# Tuning a minibinder against a head-to-tail stopper

The surface our binder covers is a patch of β-strands and bordering loops, mixing aromatic and charged side chains, on the head-to-tail stopper from Micrococcales. The binder is a helical protein of 94 residues.

Target sequence: MGSMRHRGGETVTLHPLIDGAEDAHGNPIEEWGPDVERKKCAIEPRVHEVDTELGRSAVIYGFNVYDTFDSPVAEKDEMTVRGVRCKVDGEIARWLNPFTGQPKGSVITLKRVDG

Starting binder: QHHHFLNLSRSEIRAAIQKIKELLENPENFDIKEAAEIIREYSKRFGGFDLEFIEEVYEDVIENEDDDLEFYIFILMHLLYRIKKALRRALRHQ

Structure prediction before any mutation:
């Protein structure tokens, strides 16, 4: 039995940003829509190695989420992965088969929101 | 960066890049197992790869014969692309 099958992948939570949300005075605010679950995602921790006096250690600063091509995540959205709130870090890569044009998946690159 | 991970000559780096290009450009014969082996070998030589994730992908690919392999092909292609970029970056620094 493999340790990581796609069917046994992880569920992540999408927090859609509501475009144009304003307070009662017309000031822009961040307002989040209803949570959306994305099931059966593959999750790759993003790691940075640091040297310490005792040797190298790995620091996790975000995640790459592998989802379907039609994933509804947008670059302004946030996600919670393994209990960690993250923001999308850059453009979402939508992969096609380079030879047939068939949709294959999305890579959502995430960075932890706070320090 | 920690260049002791990258104990390769310029010609070895170029050969690895060319092999990855050939895998990515040959869809009729994309060798999933060869891709997984290359990824496993070269990811160790660069920072920024979670080796536990790499090993899990490798194990699933080697052991799995069902429909989920198409999704793993996508992951393998993405990992190969990242390794190719890392190799090209290393070539510029030699």
């Amino acid at each position: 039995m493999g340790s990581m099958r796609h069917r046994g992948g992880e569920t992540v939570t999408l927090h859609p940003l509501i475009d144009g949300a304003e307070d009662a005075h017309g000031n822009p605010i961040e307002e989040w829509g209803p949570d959306v679950e994305r099931k059966k995602c593959a999750i790759e921790p993003r790691v940075h190695e640091v040297d310490t006096e005792l040797g190298r250690s790995a620091v996790i600063y975000g995640f790459n989420v592998y989802d379907t091509f039609d994933s509804p995540v947008a670059e302004k959205d946030e996600m919670t992965v393994r209990g960690v709130r993250c923001k999308v870090d850059g453009e979402i890569a939508r992969w096609l088969n380079p030879f047939t044009g068939q949709p294959k998946g999305s890579v959502i690159t995430l960075k932890r929101v706070d320090g | 960066q920690h260049h002791h991970f990258l104990n390769l000559s310029r010609s070895e780096i170029r050969a690895a890049i060319q092999k990855i290009k050939e895998l990515l450009e040959n869809p009729e014969n994309f060798d999933i197992k060869e891709a997984a082996e290359i990824i496993r070998e070269y990811s160790k030589r660069f920072g920024g790869f979670d080796l536990e994730f790499i090993e899990e992908v490798y194990e699933d690919v080697i052991e799995n014969e069902d429909d989920d392999l198409e999704f793993y092909i996508f992951i393998l292609m993405h990992l190969l692309y990242r390794i190719k970029k890392a190799l090209r970056r290393a070539l510029r620094h030699q």

Every structure and outcome here is a computed prediction, untested by experiment. Each design is compared with the baseline, the best design up to that point.

## Phe74Gln

Phe74, in the binder's fourth helix, rests against target Tyr66, Trp95 and Lys104 through Val107. How does glutamine compare? Its predicted affinity closely matches the baseline, which stays.

The binder shifts and loses some packing, but Gln74 hydrogen-bonds to the backbone of target Asp67 and Ser106, which may compensate.

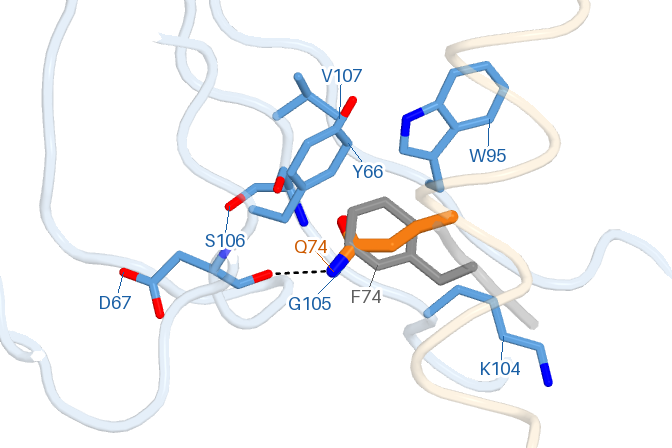
Phe74Gln by target Tyr66, Trp95 and Ser106, with the old side chain gray, the new orange and the target blue. Throughout, dashed lines are the polar contacts of just the one model drawn; the description keeps to bonds found in a majority of the models.

## Glu63Tyr

Binder Glu63, in the third helix, has no steady target contact. Is tyrosine an improvement or a regression? Neither: predicted binding is on par, and the baseline stands.

Tyrosine finds no lasting partner either.

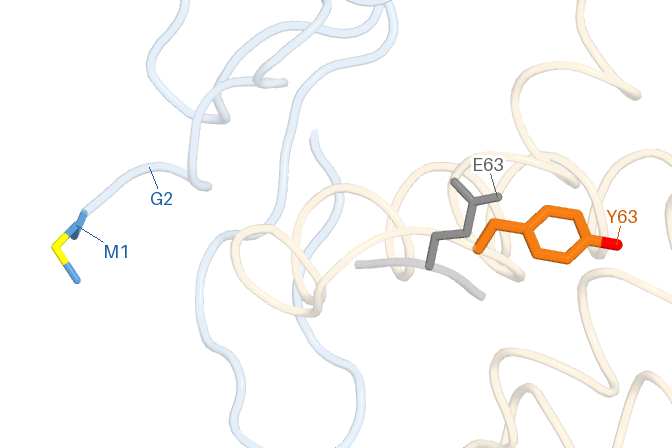
Glu63Tyr with target Met1 and Gly2.

## Glu25Pro

Glu25, in the binder's first helix, grazes target Phe99. Is proline a good idea? It makes little difference: modelled binding holds steady, so we keep glutamate.

Proline only brushes target Pro98 and Phe99. Binder Phe71 gains packing while Tyr81 loses some, perhaps an even trade.

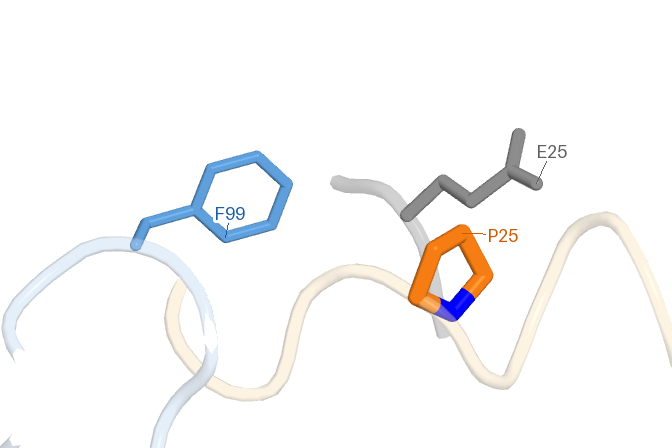
Glu25Pro beside target Phe99.

## Phe5Trp and His78Pro

Binder loop residue Phe5 skims target Arg56, while His78, in the fourth helix, hydrogen-bonds to target Tyr66 and packs against it, Trp95 and Val107. Which way does this pair move affinity? Sharply downward, by prediction, and we discard it.

No reliable complex emerges. Proline could disrupt the helix as well as remove the histidine contacts, but we cannot separate the two substitutions.

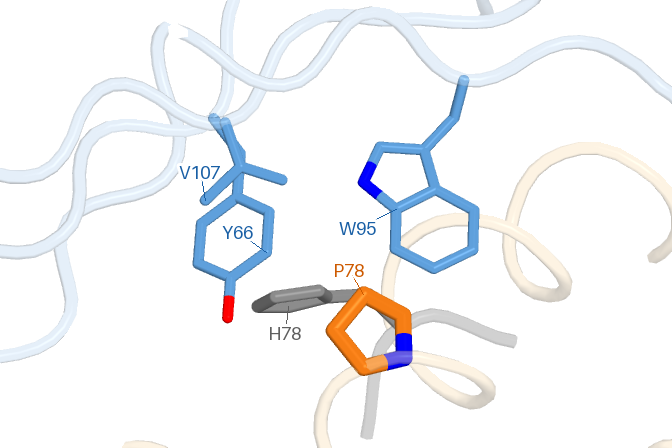
His78Pro with target Tyr66, Trp95 and Val107.

## Asp50Thr

Asp50, in a binder loop, lies against target Pro45. What should we expect from threonine? Greatly diminished predicted binding, so aspartate stays.

The binder's placement becomes uncertain. Losing the charge or altering the loop's shape might be responsible.

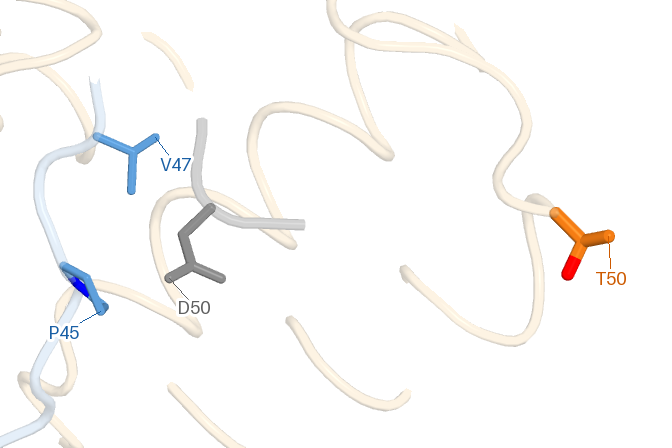
Asp50Thr, overlaid on the earlier pose, near target Pro45 and Val47.

## Phe49Lys

Next door, binder Phe49 lightly touches target Glu44 and Val47. Is lysine an upgrade? No, it is a predicted downgrade, and we leave it behind.

Lys49 packs against Val47, but the binder shifts. Its Asp50 leaves target Pro45 and approaches target Glu44, where like charges probably repel.

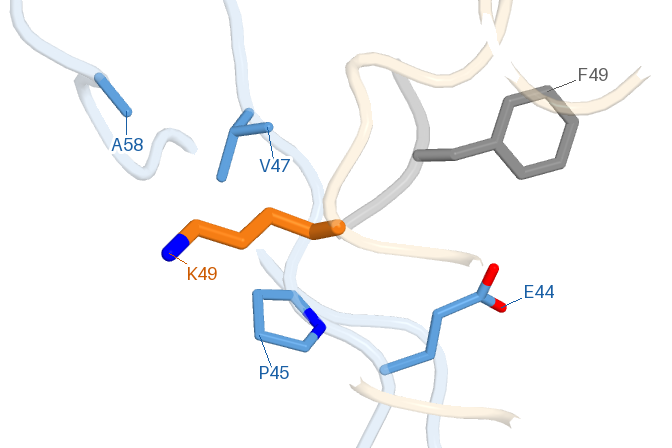
Phe49Lys near target Glu44, Pro45 and Val47.

## Asp60Glu

Asp60, in the binder's third helix, hydrogen-bonds to the backbone of target Met4 and Arg5 and packs against Arg5. How does the longer glutamate compare? It outperforms the baseline in predicted affinity and is carried forward.

Glu60 gives up those contacts and merely grazes target Arg7, but binder Tyr72 gains a hydrogen bond to Arg7's backbone. The benefit may be indirect.

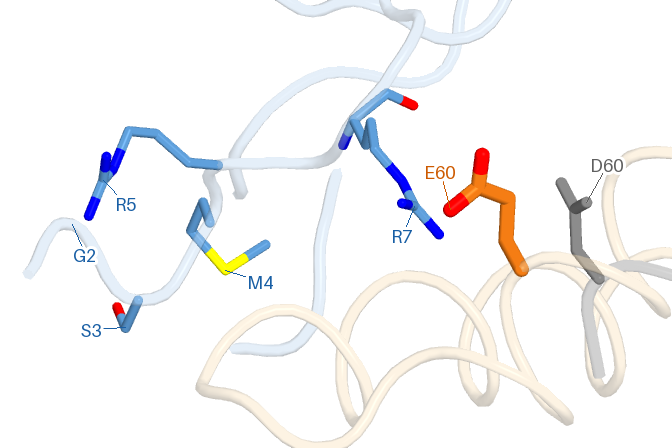
Asp60Glu by target Met4, Arg5 and Arg7.

## Ile75Trp

Ile75, in the binder's fourth helix, packs against target Tyr66. Does tryptophan bring improvement or regression? A large predicted regression, so isoleucine remains.

There is no convincing docked arrangement. The bulky indole probably cannot fit where isoleucine sits.

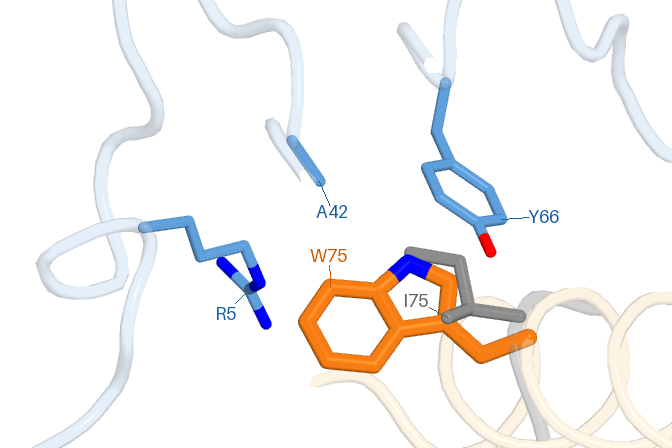
Ile75Trp with target Arg5, Ala42 and Tyr66.

## Glu25Arg

Back to binder Glu25, at the edge of target Phe99. Is arginine a good idea? It seems not: computed binding drops, and we pass.

Arginine also just grazes Phe99, while binder Phe71 loses contact with target Asp67. Since proline is tolerated here, the positive charge may matter, though the contacts do not show how.

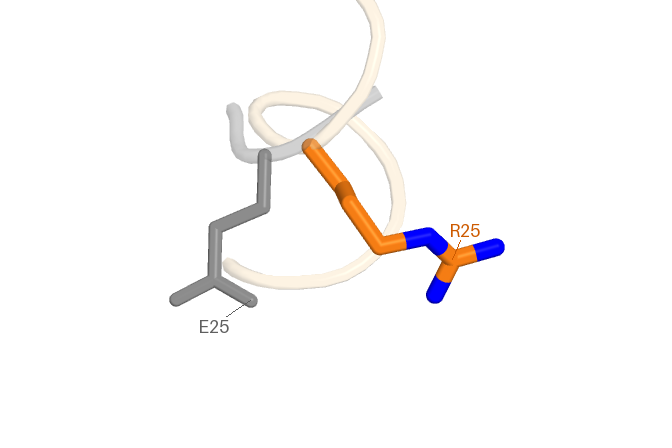
Glu25Arg, with no target residue near enough to draw.

## Phe74Asp

Consider again binder Phe74, nestled among target Tyr66, Trp95 and Lys104 through Val107. Where does aspartate send affinity? Steeply down in the prediction, so phenylalanine stays.

Asp74 only packs against target Lys104 and hydrogen-bonds to Gly105's backbone; binder Phe71 and Tyr81 also lose packing. Neutral glutamine is tolerated, which suggests that a short, charged group suits this sheltered site poorly.

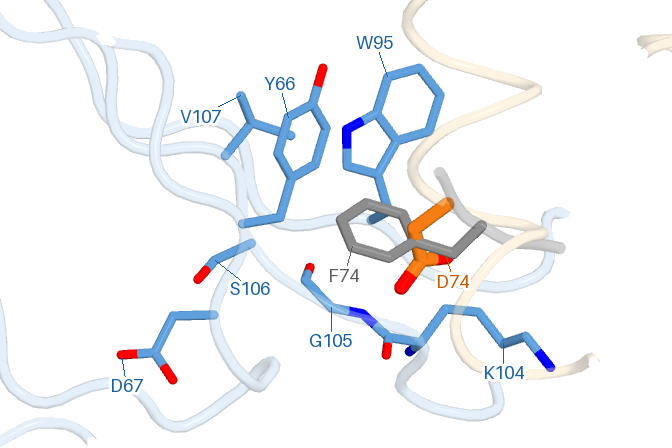
Phe74Asp among target Tyr66, Trp95, Lys104 and Gly105.

## Pro27Glu

Binder loop residue Pro27 leans on target Phe99. What effect would glutamate have? It is expected to enhance binding, and this design becomes the baseline.

The binder shifts. Glu27 hydrogen-bonds to target Asn97 and Thr100, packs against Gln102 and forms a salt bridge with Lys104, while binder Lys21 and Leu24 settle against Phe99. This network apparently outweighs losing binder Glu70's bridge to Lys104 and Tyr72's bond to Arg7.

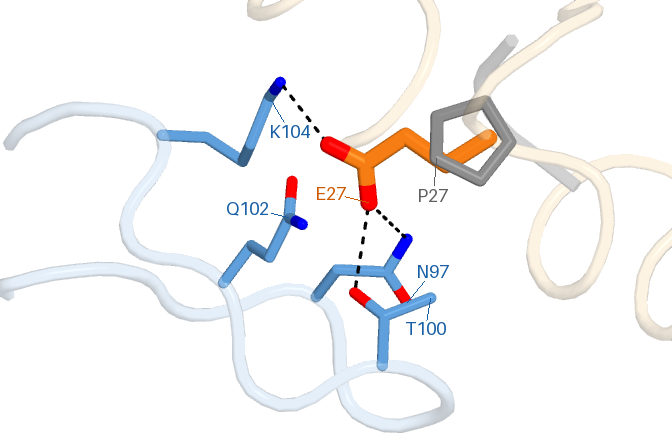
Pro27Glu, with the old binder overlaid on the new pose, by target Asn97, Thr100, Gln102 and Lys104.

## Asp50Lys

Binder Asp50 still rests on target Pro45. Is reversing its charge an upgrade? No, a downgrade in modelled binding, which we decline.

Lys50 packs against target Val47 instead. Together with the threonine result, this hints that the loop prefers an acid.

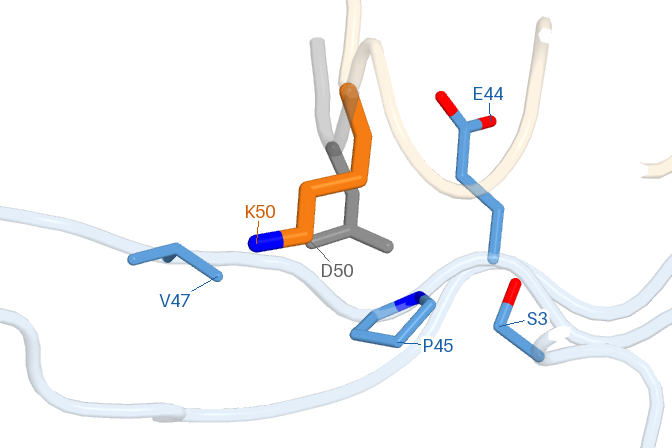
Asp50Lys near target Glu44, Pro45 and Val47.

## Asn64Gly and Glu65Gly

Binder Asn64 ends the third helix and Glu65 starts the next loop; neither touches the target steadily. How does a glycine pair compare? It beats the baseline in predicted affinity, and both substitutions are kept.

The glycines make no steady contact either, but binder Tyr72 gains a hydrogen bond to target Gly9's backbone. A more flexible turn may allow this, though neither glycine can be credited alone.

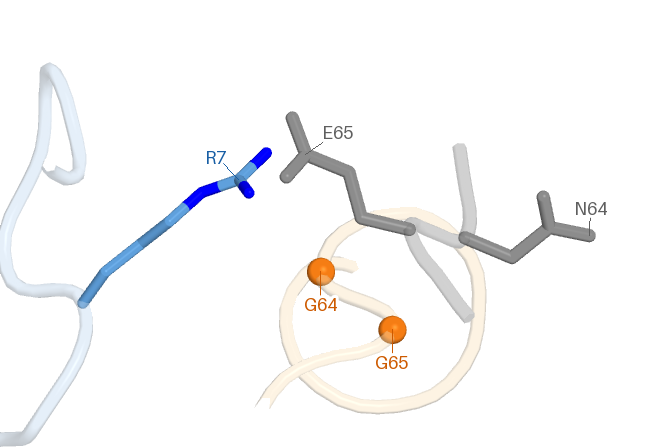
Asn64Gly and Glu65Gly with target Arg7.

## Glu27Trp and Asp68Ile

Binder Glu27 links target Asn97, Thr100 and Lys104, while binder loop residue Asp68 brushes target Gly8 and Lys40. Are two hydrophobic replacements an improvement or a regression? A severe regression, as predicted, so neither is kept.

The pose moves. Trp27 packs along target Leu96 through Phe99 and against Lys104, without glutamate's polar bonds, and Ile68 has no steady partner. Either loss could contribute.

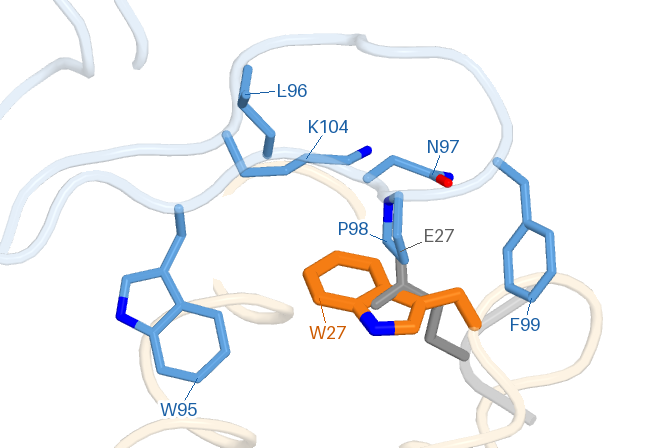
Glu27Trp, with the old binder overlaid on the new pose, by target Trp95 through Phe99 and Lys104.

## Asp68Gly

Now binder Asp68, beside target Gly8 and Lys40, changes alone. Is glycine a good idea? Apparently not: predicted binding falls, and aspartate stays.

Gly68 has no steady contact. Binder Glu70 regains target Lys104, but Tyr72 loses target Gly9 and Phe53 loses target Ala42. Aspartate may help position this loop.

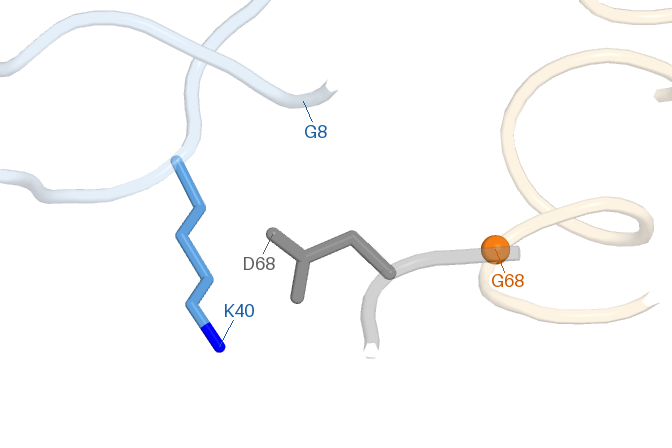
Asp68Gly near target Gly8 and Lys40.

## Phe53His

Phe53, in the binder's third helix, covers target Ala42, Ile43, Glu44 and Tyr66. Which way does histidine shift affinity? Downward, the prediction says, so the baseline holds.

His53 makes no steady contact, the binder shifts, and its Asp50, Phe71 and Tyr72 each lose an interaction. The smaller, more polar ring probably anchors this patch less well.

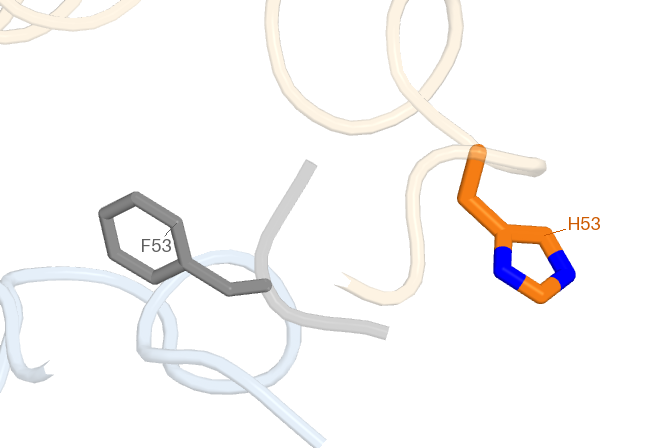
Phe53His, with the old binder overlaid on the new pose and no target residue near enough to draw.

## Asp50Glu and Leu79Met

Binder Asp50 touches target Pro45, and Leu79, in the fourth helix, skims target Glu44 and Tyr66. What should this pair do? Binding is expected to stay about the same, and the baseline is retained.

Glu50 moves to target Val47, Met79 has no steady contact, and binder His78 stops packing against Tyr66. Charge at position 50 may matter more than touching Pro45, although the second substitution clouds that inference.

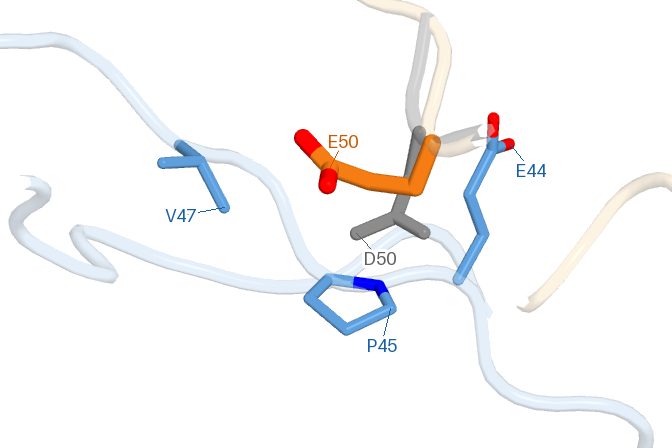
Asp50Glu near target Glu44, Pro45 and Val47.

## What this target wants

The best design carries Pro27Glu, Asp60Glu, Asn64Gly and Glu65Gly, and its predicted binding is far better than the starting binder's.

Final binder: QHHHFLNLSRSEIRAAIQKIKELLENEENFDIKEAAEIIREYSKRFGGFDLEFIEEVYEEVIEGGDDDLEFYIFILMHLLYRIKKALRRALRHQ

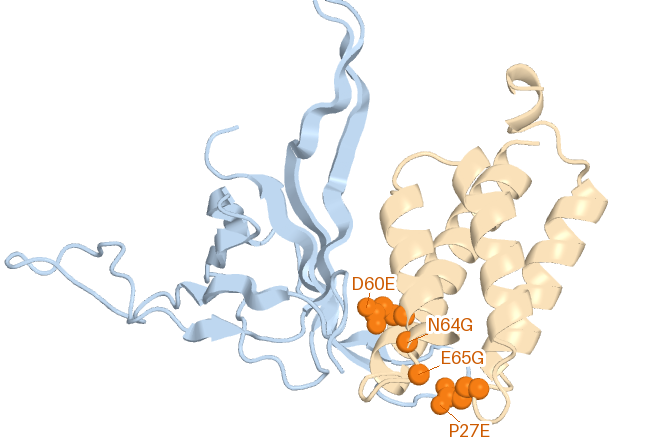
The final complex, with the target pale blue, the binder pale orange and substituted side chains as orange spheres.

The predictions favor a largely aromatic core over the target's strands: binder Phe53, Phe71, Phe74, Ile75 and His78 around target Tyr66, with Met77 and Tyr81 on Trp95. Binder Arg82 adds a salt bridge to target Glu44.

At the rim, they favor binder Glu27 meeting target Asn97, Thr100 and Lys104, with the first helix against Phe99. They also favor glutamate at binder position 60, acids at 50 and 68, and the glycine pair at 64 and 65, with Tyr72 reaching the target's backbone.

They argue against tryptophan at binder position 75, aspartate at 74, histidine at 53, threonine at 50 and the positive charges tried at 25, 49 and 50. Proline at 78 and tryptophan at 27 are also suspect, though each appears only alongside another substitution.